The binder covers a largely helical surface of its target, a restriction endonuclease type IV Mrr domain-containing protein from Hyphomicrobiales. Small and aromatic residues make a patch for packing, while charged side chains and neighbouring loops offer polar partners. The binder, an 81-residue minibinder, lays two helices against this surface.

Target sequence: MLAGLEQEFLALREMDDTPQQRGYAFERFLKRWCDAWGLDARGSFTTTGEQIDGAFQHDTNTYLIEAKWHARPVDAAMLHGFQGKLRMRPVWTRGLYVSYGGFSDPSSDAFFSERLIMMDGADIYHALRLRLDLGEVIRRKVRHHSERRQPLAPVTDLFPA

Starting binder sequence: GRPLTAKEEFLPMLRFNFPDYHKWFKKEHGRPPSLKDFRKFRRYFRRQSRGMLEAEGETEESDEEENEEENEEILEEFNRQ

Co-folded model of the target and the binder:
């Protein structure tokens, strides 16, 4: 099961000629990854006219997922779009922004969000290679954000040797 | 702890992420990335791997001093297509 996830992630990079198909496959991968760690994931859905790429349950919170697989780093405007979706929901709803290509300036104030944590392609790569419990990855990113107000804490900082 | 080397984890991850960046950069800017552009790309991913690299004694300064030939080789490889 976990070995299949790593192979699925590696295969996604080879889909660079079919970007819409790859985006869809990335969403399926994220659902499978969440379910491998018991996070009760949901695939993409539409509600109240908004498209949500996925969801999962963790520590009594619901997380909504925004997922991007492209080489262009996610900028603040894209992040703010997802923040808007979160503001329309109860405070126990949080967000996970997953960007394979990373974020353009993740240290800047423009990337701060109270209820959102971030993950990039390096985080995914390291978490799969090291077979880290995704639930624990999420928990440590949340704690780091709560303590340091930094929504992107690298997995390798959170899991020291 | 686990038997990890700084390069055992960092370089394969960097090489995994570079082909999409290289293709996008060429399309967006009409030229391949320069060494300056590649160094920016590498710095981002080195920061995302910092905890692992520093646990094995790899510093940012040490990495830069040892890596310029490696940077040129990687960039040249992808510029050939």
């Amino acid at each position: 099961m976990l070995a299949g996830l790593e192979q699925e992630f590696l295969a996604l990079r080879e889909m660079d000629d079919t970007p819409q198909q790859r985006g869809y496959a990335f969403e399926r991968f994220l659902k499978r990854w969440c379910d491998a760690w018991g996070l009760d994931a949901r695939g993409s859905f539409t509600t109240t006219g908004e498209q949500i790429d996925g969801a999962f349950q963790h520590d009594t919170n619901t997380y909504l997922i925004e997922a991007k697989w492209h080489a262009r780093p996610v900028d603040a405007a894209m992040l703010h779009g997802f923040q808007g979706k979160l503001r329309m929901r109860p405070v126990w709803t949080r967000g996970l922004y997953v960007s394979y290509g990373g974020f353009s300036d993740p240290s800047s104030d423009a990337f701060f969000s109270e209820r959102l944590i971030m993950m990039d392609g390096a985080d995914i790569y390291h978490a799969l290679r090291l077979r880290l419990d995704l639930g624990e990855v999420i928990r440590r990113k949340v704690r780091h954000h709560s303590e340091r107000r930094q929504p992107l804490a690298p997995v390798t900082d959170l899991f020291p040797a | 702890g686990r038997p990890l080397t700084a390069k055992e984890e960092f370089l394969p991850m960097l090489r995994f992420n570079f082909p999409d960046y290289h293709k996008w950069f060429k399309k967006e800017h009409g030229r391949p990335p320069s060494l300056k552009d590649f160094r920016k790309f590498r710095r981002y991913f080195r920061r995302q791997s910092r905890g692992m690299l520093e646990a094995e004694g790899e510093t940012e300064e040490s990495d830069e001093e040892e890596n310029e030939e490696e940077n040129e080789e990687i960039l040249e490889e992808f510029n050939r297509q």

All structures and binding outcomes here come from computation, not experiment. Each variant makes replacements in the parent, the best binder so far.

What's the likely effect of changing Ser49 to Gln in the binder's second helix?

Prediction: Likely a large loss in binding. Ser49 only grazes target Thr156, and with Gln the binder cannot be placed reliably on the target. The longer side chain may lack room, though there are no dependable new contacts to show it. Ser stays.

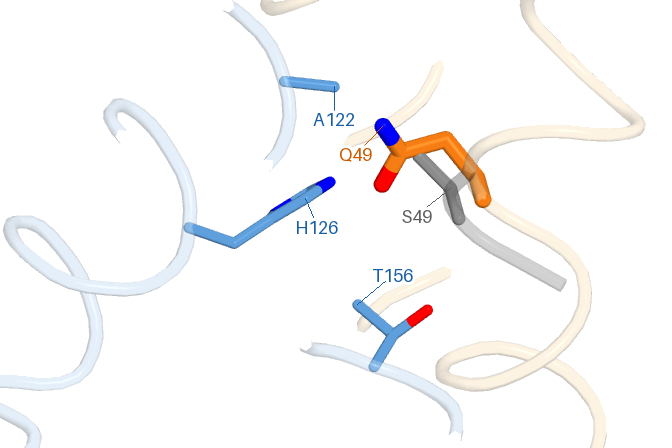
Ser49 to Gln, overlaid on the parent's pose, with the old side chain gray, the new one orange, and target Ala122, His126 and Thr156 blue. Only one of the repeated predictions is pictured each time, with dashes for its possible hydrogen bonds; some don't hold up in repeat predictions, and the text doesn't count them.

Evaluate the effect of Gly51 to Pro, in the second helix, on the binder's affinity for the target.

Prediction: No discernible effect on affinity is expected. The Gly51 backbone hydrogen-bonds to target Asp157, whereas Pro makes no lasting contact. That bond appears dispensable in this parent, which remains unchanged.

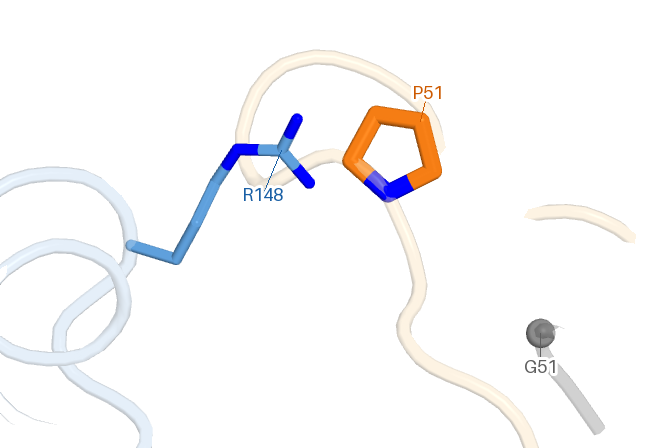
Gly51 to Pro, with the parent overlaid on the variant's pose and target Arg148 drawn.

Phe45 to Tyr in the second helix: keep or toss, binding-wise?

Prediction: Toss; modelled binding worsens sharply. Phe45 rests against target Ala122, and the Tyr variant finds no convincing bound arrangement. Burying an added hydroxyl without a partner can be costly, but that is only a possible reason in this parent.

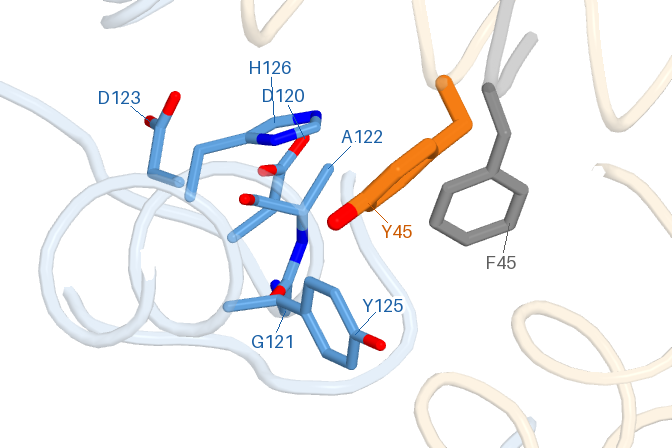
Phe45 to Tyr, overlaid on the parent's pose, with target Asp120, Gly121, Ala122, Asp123, Tyr125 and His126.

What's the likely effect of Lys23 to Tyr in the first helix?

Prediction: Likely a large loss in binding. Lys23 lies against target Asp16 and forms salt bridges with it and Asp17. With Tyr, the binder's placement becomes uncertain. A neutral ring cannot supply those bridges, suggesting that this acidic loop favors a positive partner. Lys stays.

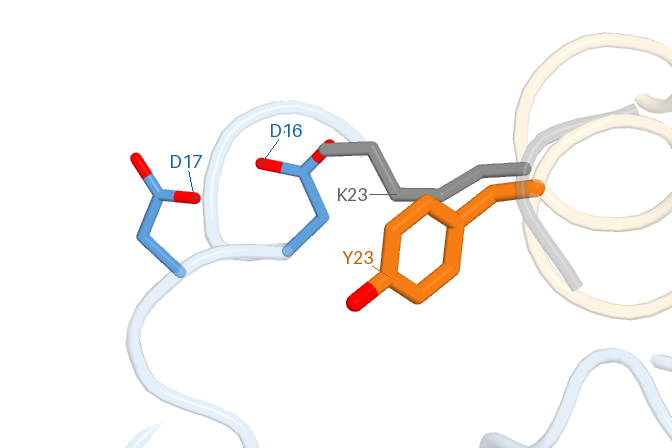
Lys23 to Tyr, with target Asp16 and Asp17.

Evaluate the effect on affinity of Pro12 to Arg in the first helix.

Prediction: Computed affinity increases greatly. Pro12 hardly reaches target Tyr125, while Arg packs against it and hydrogen-bonds to it. Binder Met52 also gains contact with target His126. These additions seem to outweigh bringing a positive charge near target Arg129, and removing a proline may also steady the helix. This variant becomes the parent.

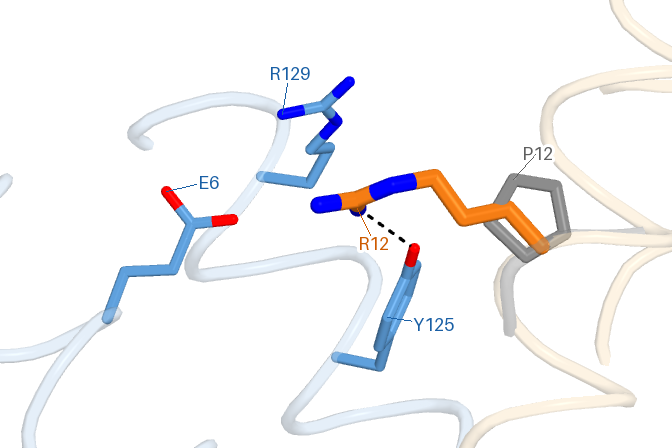
Pro12 to Arg, with target Glu6, Tyr125 and Arg129.

Asn17 to Leu in the first helix, with Phe45 to Tyr and Gln48 to Arg in the second: keep or toss, binding-wise?

Prediction: Keep; binding is expected to improve. Leu17 gives up Asn's hydrogen bond to target Tyr100 but still packs there, and it reaches target Gly121 too. Tyr45 sits against target Ala122 as Phe did. Arg48 retains Gln's packing against target Asp120, Ala122, Leu152 and Pro154, and its backbone hydrogen bond to Thr156. It trades a hydrogen bond to target Asp120 for salt bridges with Asp120 and Asp123 and bonds to the Leu152 backbone, although the target's positive Lys141 is close.

No single replacement can take the credit. Tyr45 fares badly alone in the starting binder, so its effect apparently depends on the surrounding sequence. All three pass into the new parent.

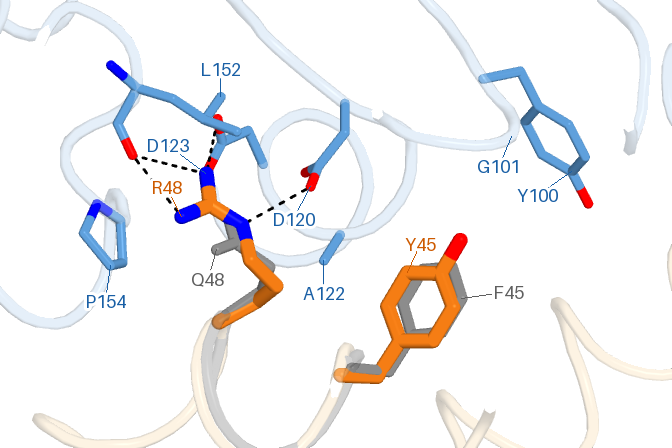
Gln48 to Arg and Phe45 to Tyr, with target residues including Asp120, Ala122, Asp123, Leu152 and Pro154.

What's the likely effect of Glu9 to Asp in the first helix?

Prediction: Likely a loss in binding. Both acids form a salt bridge with target Arg129, but Glu hydrogen-bonds to target Tyr125 and Asp to His126. The binder shifts, and among other changes its Asp20 switches salt-bridge partners from target Arg22 to Arg13. The shorter side chain may draw the helix into a less favorable position. Glu stays.

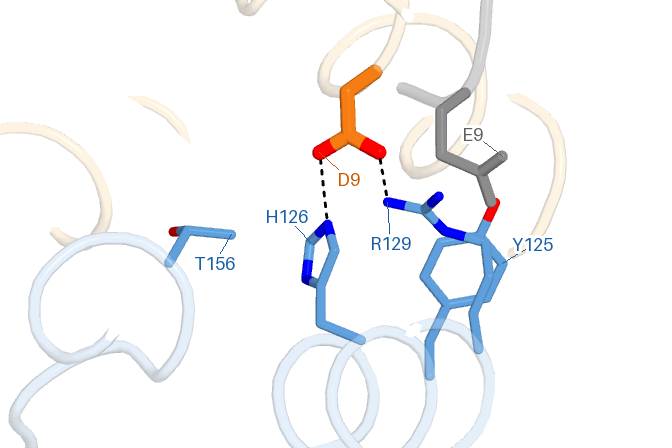
Glu9 to Asp, with target Tyr125, His126, Arg129 and Thr156.

Evaluate the effect on affinity of Leu17 to Phe in the first helix, together with Tyr44 to Glu and Ala55 to Val in the second.

Prediction: Modelled affinity decreases steeply. Phe17 adds target Ala122 and Tyr125 to Leu's contacts, and Val55 packs against target Ala161, which Ala only brushes. Glu44, however, holds none of Tyr's contacts: packing against target Gly102 and Pro106, and hydrogen bonds to Asp120 and the Phe103 backbone. Salt bridges from binder Asp20 to target Arg22 and from binder Arg48 to target Asp123 also disappear. Losing Tyr44 is a plausible cause, but it is not tested alone. None of the three is carried forward.

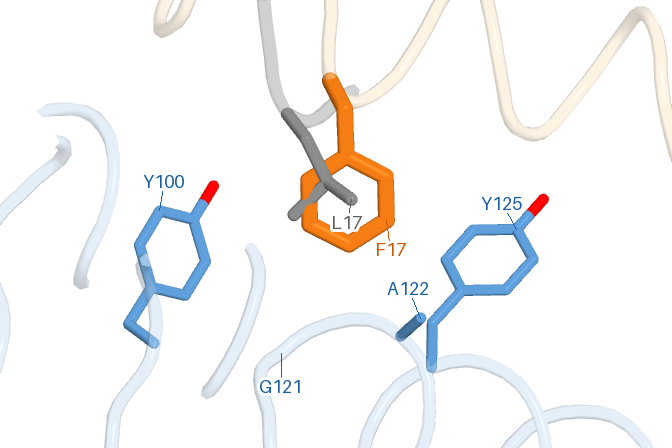
Leu17 to Phe, with target Tyr100, Gly121, Ala122 and Tyr125.

Leu17 to Ile in the first helix: keep or toss, binding-wise?

Prediction: Either. Computed binding is about the same. Ile keeps Leu's contact with target Tyr100 but loses Gly121, while binder Glu28 gains a salt bridge with target Arg72. Both hydrophobic shapes seem to suit the target's ring. The parent retains Leu.

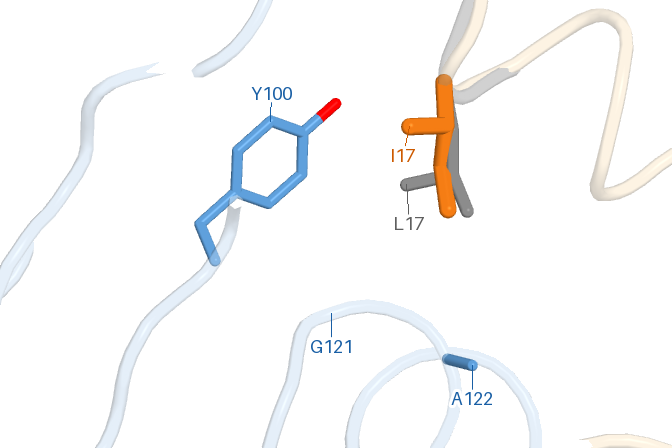
Leu17 to Ile, with target Tyr100, Gly121 and Ala122.

What's the likely effect of Pro19 to Tyr in the first helix?

Prediction: Likely a gain in binding. Pro19 just skims target Arg13, whereas Tyr lies against Arg13 and Asp16 and hydrogen-bonds to the latter. Nearby, binder Phe16 gains packing with target Tyr100, and binder Leu17 with target Ala122. A broad ring with a polar tip probably suits this charged patch, and the helix may benefit from losing proline. This variant becomes the parent.

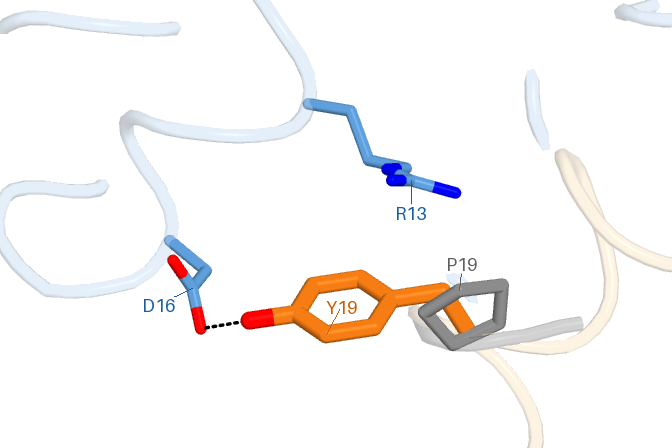
Pro19 to Tyr, with target Arg13 and Asp16.

Evaluate the effect on affinity of Ser49 to Tyr in the second helix.

Prediction: Affinity is expected to decrease greatly. In this parent, Ser49 hydrogen-bonds to target His126. Tyr instead leans on target Thr156, and binder Glu9 and Arg12 both lose their hydrogen bonds to target Tyr125. The bulky ring may unsettle the interface more than new contacts between binder Tyr19 and target Glu14 can offset. Ser stays.

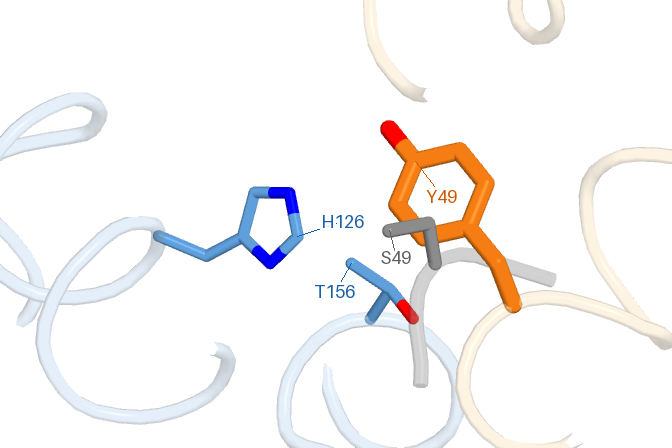
Ser49 to Tyr, with target His126 and Thr156.

Arg48 to Val in the second helix: keep or toss, binding-wise?

Prediction: Toss; modelled binding worsens. Val preserves contact with target Pro154 and the backbone bond to Thr156, but loses Arg's salt bridges and its packing against target Asp120, Ala122 and Leu152. Binder Tyr19 also lets go of target Asp16, and binder Lys23 loses its bridge to target Asp17. Val seems too short to fill this site.

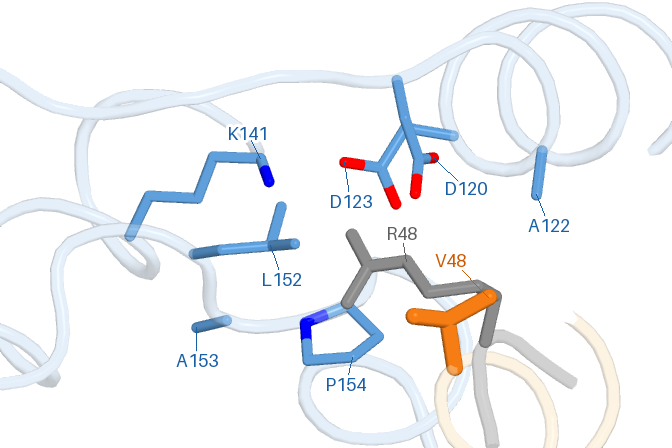
Arg48 to Val, with target residues including Asp120, Ala122, Asp123, Leu152 and Pro154.

What's the likely effect of Tyr21 to Phe in the first helix?

Prediction: Likely no real change in binding. Either ring makes only glancing contact with target Ala71, so the hydroxyl appears to contribute little. The parent keeps Tyr.

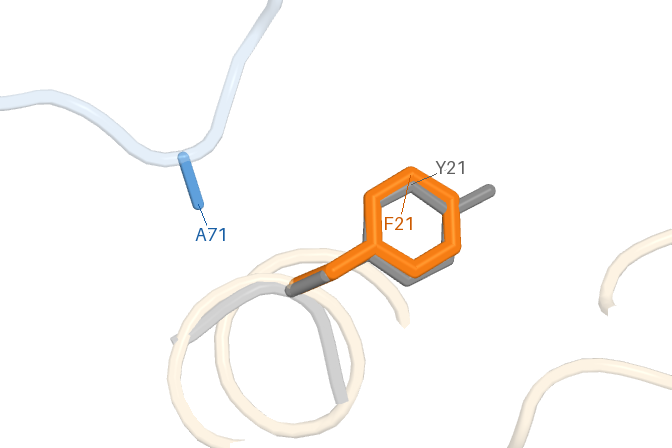
Tyr21 to Phe, with target Ala71.

Evaluate the effect on affinity of Arg48 to Met in the second helix.

Prediction: No discernible effect on computed affinity. Met loses Arg's salt bridges but preserves the packing against target Asp120, Ala122, Leu152 and Pro154 and the backbone bond to Thr156. It also removes the like charge near target Lys141, and binder Tyr45 gains a hydrogen bond to the backbone of target Gly101. Set beside Val, this suggests that reach and packing matter more here than charge. Arg remains in the parent.

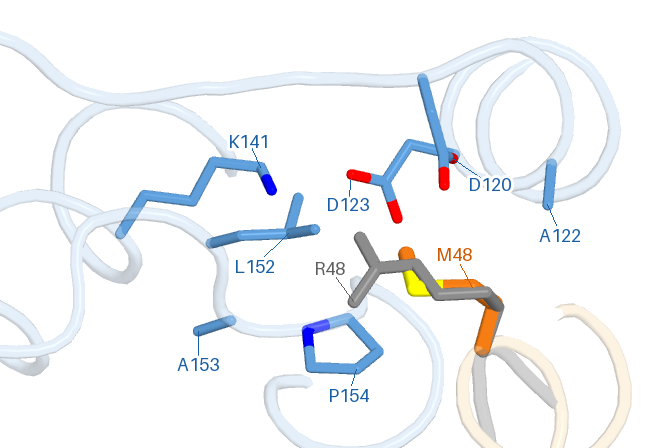
Arg48 to Met, with target residues including Asp120, Ala122, Lys141, Leu152 and Pro154.

Ser49 to Lys in the second helix: keep or toss, binding-wise?

Prediction: Toss; binding is expected to worsen greatly. Lys gives up Ser's hydrogen bond to target His126 and scarcely meets Thr156. Hydrogen bonds from binder Glu9 to target Tyr125 and from binder Tyr19 to target Asp16 also go. Gln fares badly even in a parent without the His126 bond, so excess size is the likelier common explanation for Gln, Tyr and Lys.

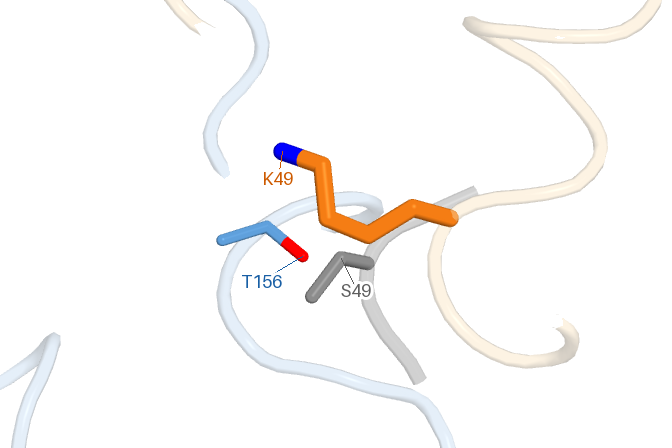
Ser49 to Lys, with the parent overlaid on the variant's pose and target Thr156 drawn.

The best design overall carries Pro12 to Arg, Asn17 to Leu, Pro19 to Tyr, Phe45 to Tyr and Gln48 to Arg. It is predicted to bind far better than the starting binder, and its interface is modelled with confidence.

Final binder sequence: GRPLTAKEEFLRMLRFLFYDYHKWFKKEHGRPPSLKDFRKFRRYYRRRSRGMLEAEGETEESDEEENEEENEEILEEFNRQ

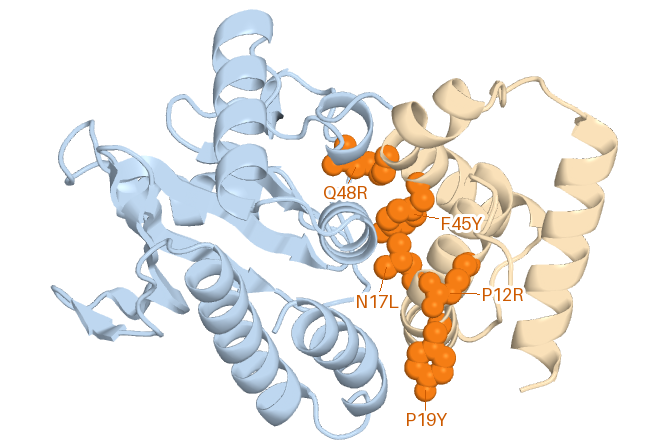
The final complex, with the target pale blue, the binder pale orange, and side chains that differ from the start as orange spheres.

Against this target, the predictions favor a first helix with a hydrophobic center and polar flanks. Binder Met13, Phe16 and Leu17 cover the patch around target Tyr100, Ala122 and Tyr125, with Ile serving about as well at position 17. Around them, the favored binder residues are Glu9 for target Arg129, Arg12 for target Tyr125, Tyr19 for target Arg13 and Asp16, and a positive Lys23 for target Asp16 and Asp17. Binder Asp20 pairs with target Arg22, and binder Trp24 covers target Ala71 and Arg72, although these two, like Met13 and Phe16, are never varied.

On the second helix, the predictions favor a long side chain, Arg or Met, at position 48 and a small Ser at 49. Binder Tyr44 looks worth preserving for its packing and hydrogen bonds, while the choice of ring at 45 seems to depend on context. They argue against enlarging Ser49, shortening Glu9, putting Val at 48, or exchanging the charge of Lys23 for a neutral ring.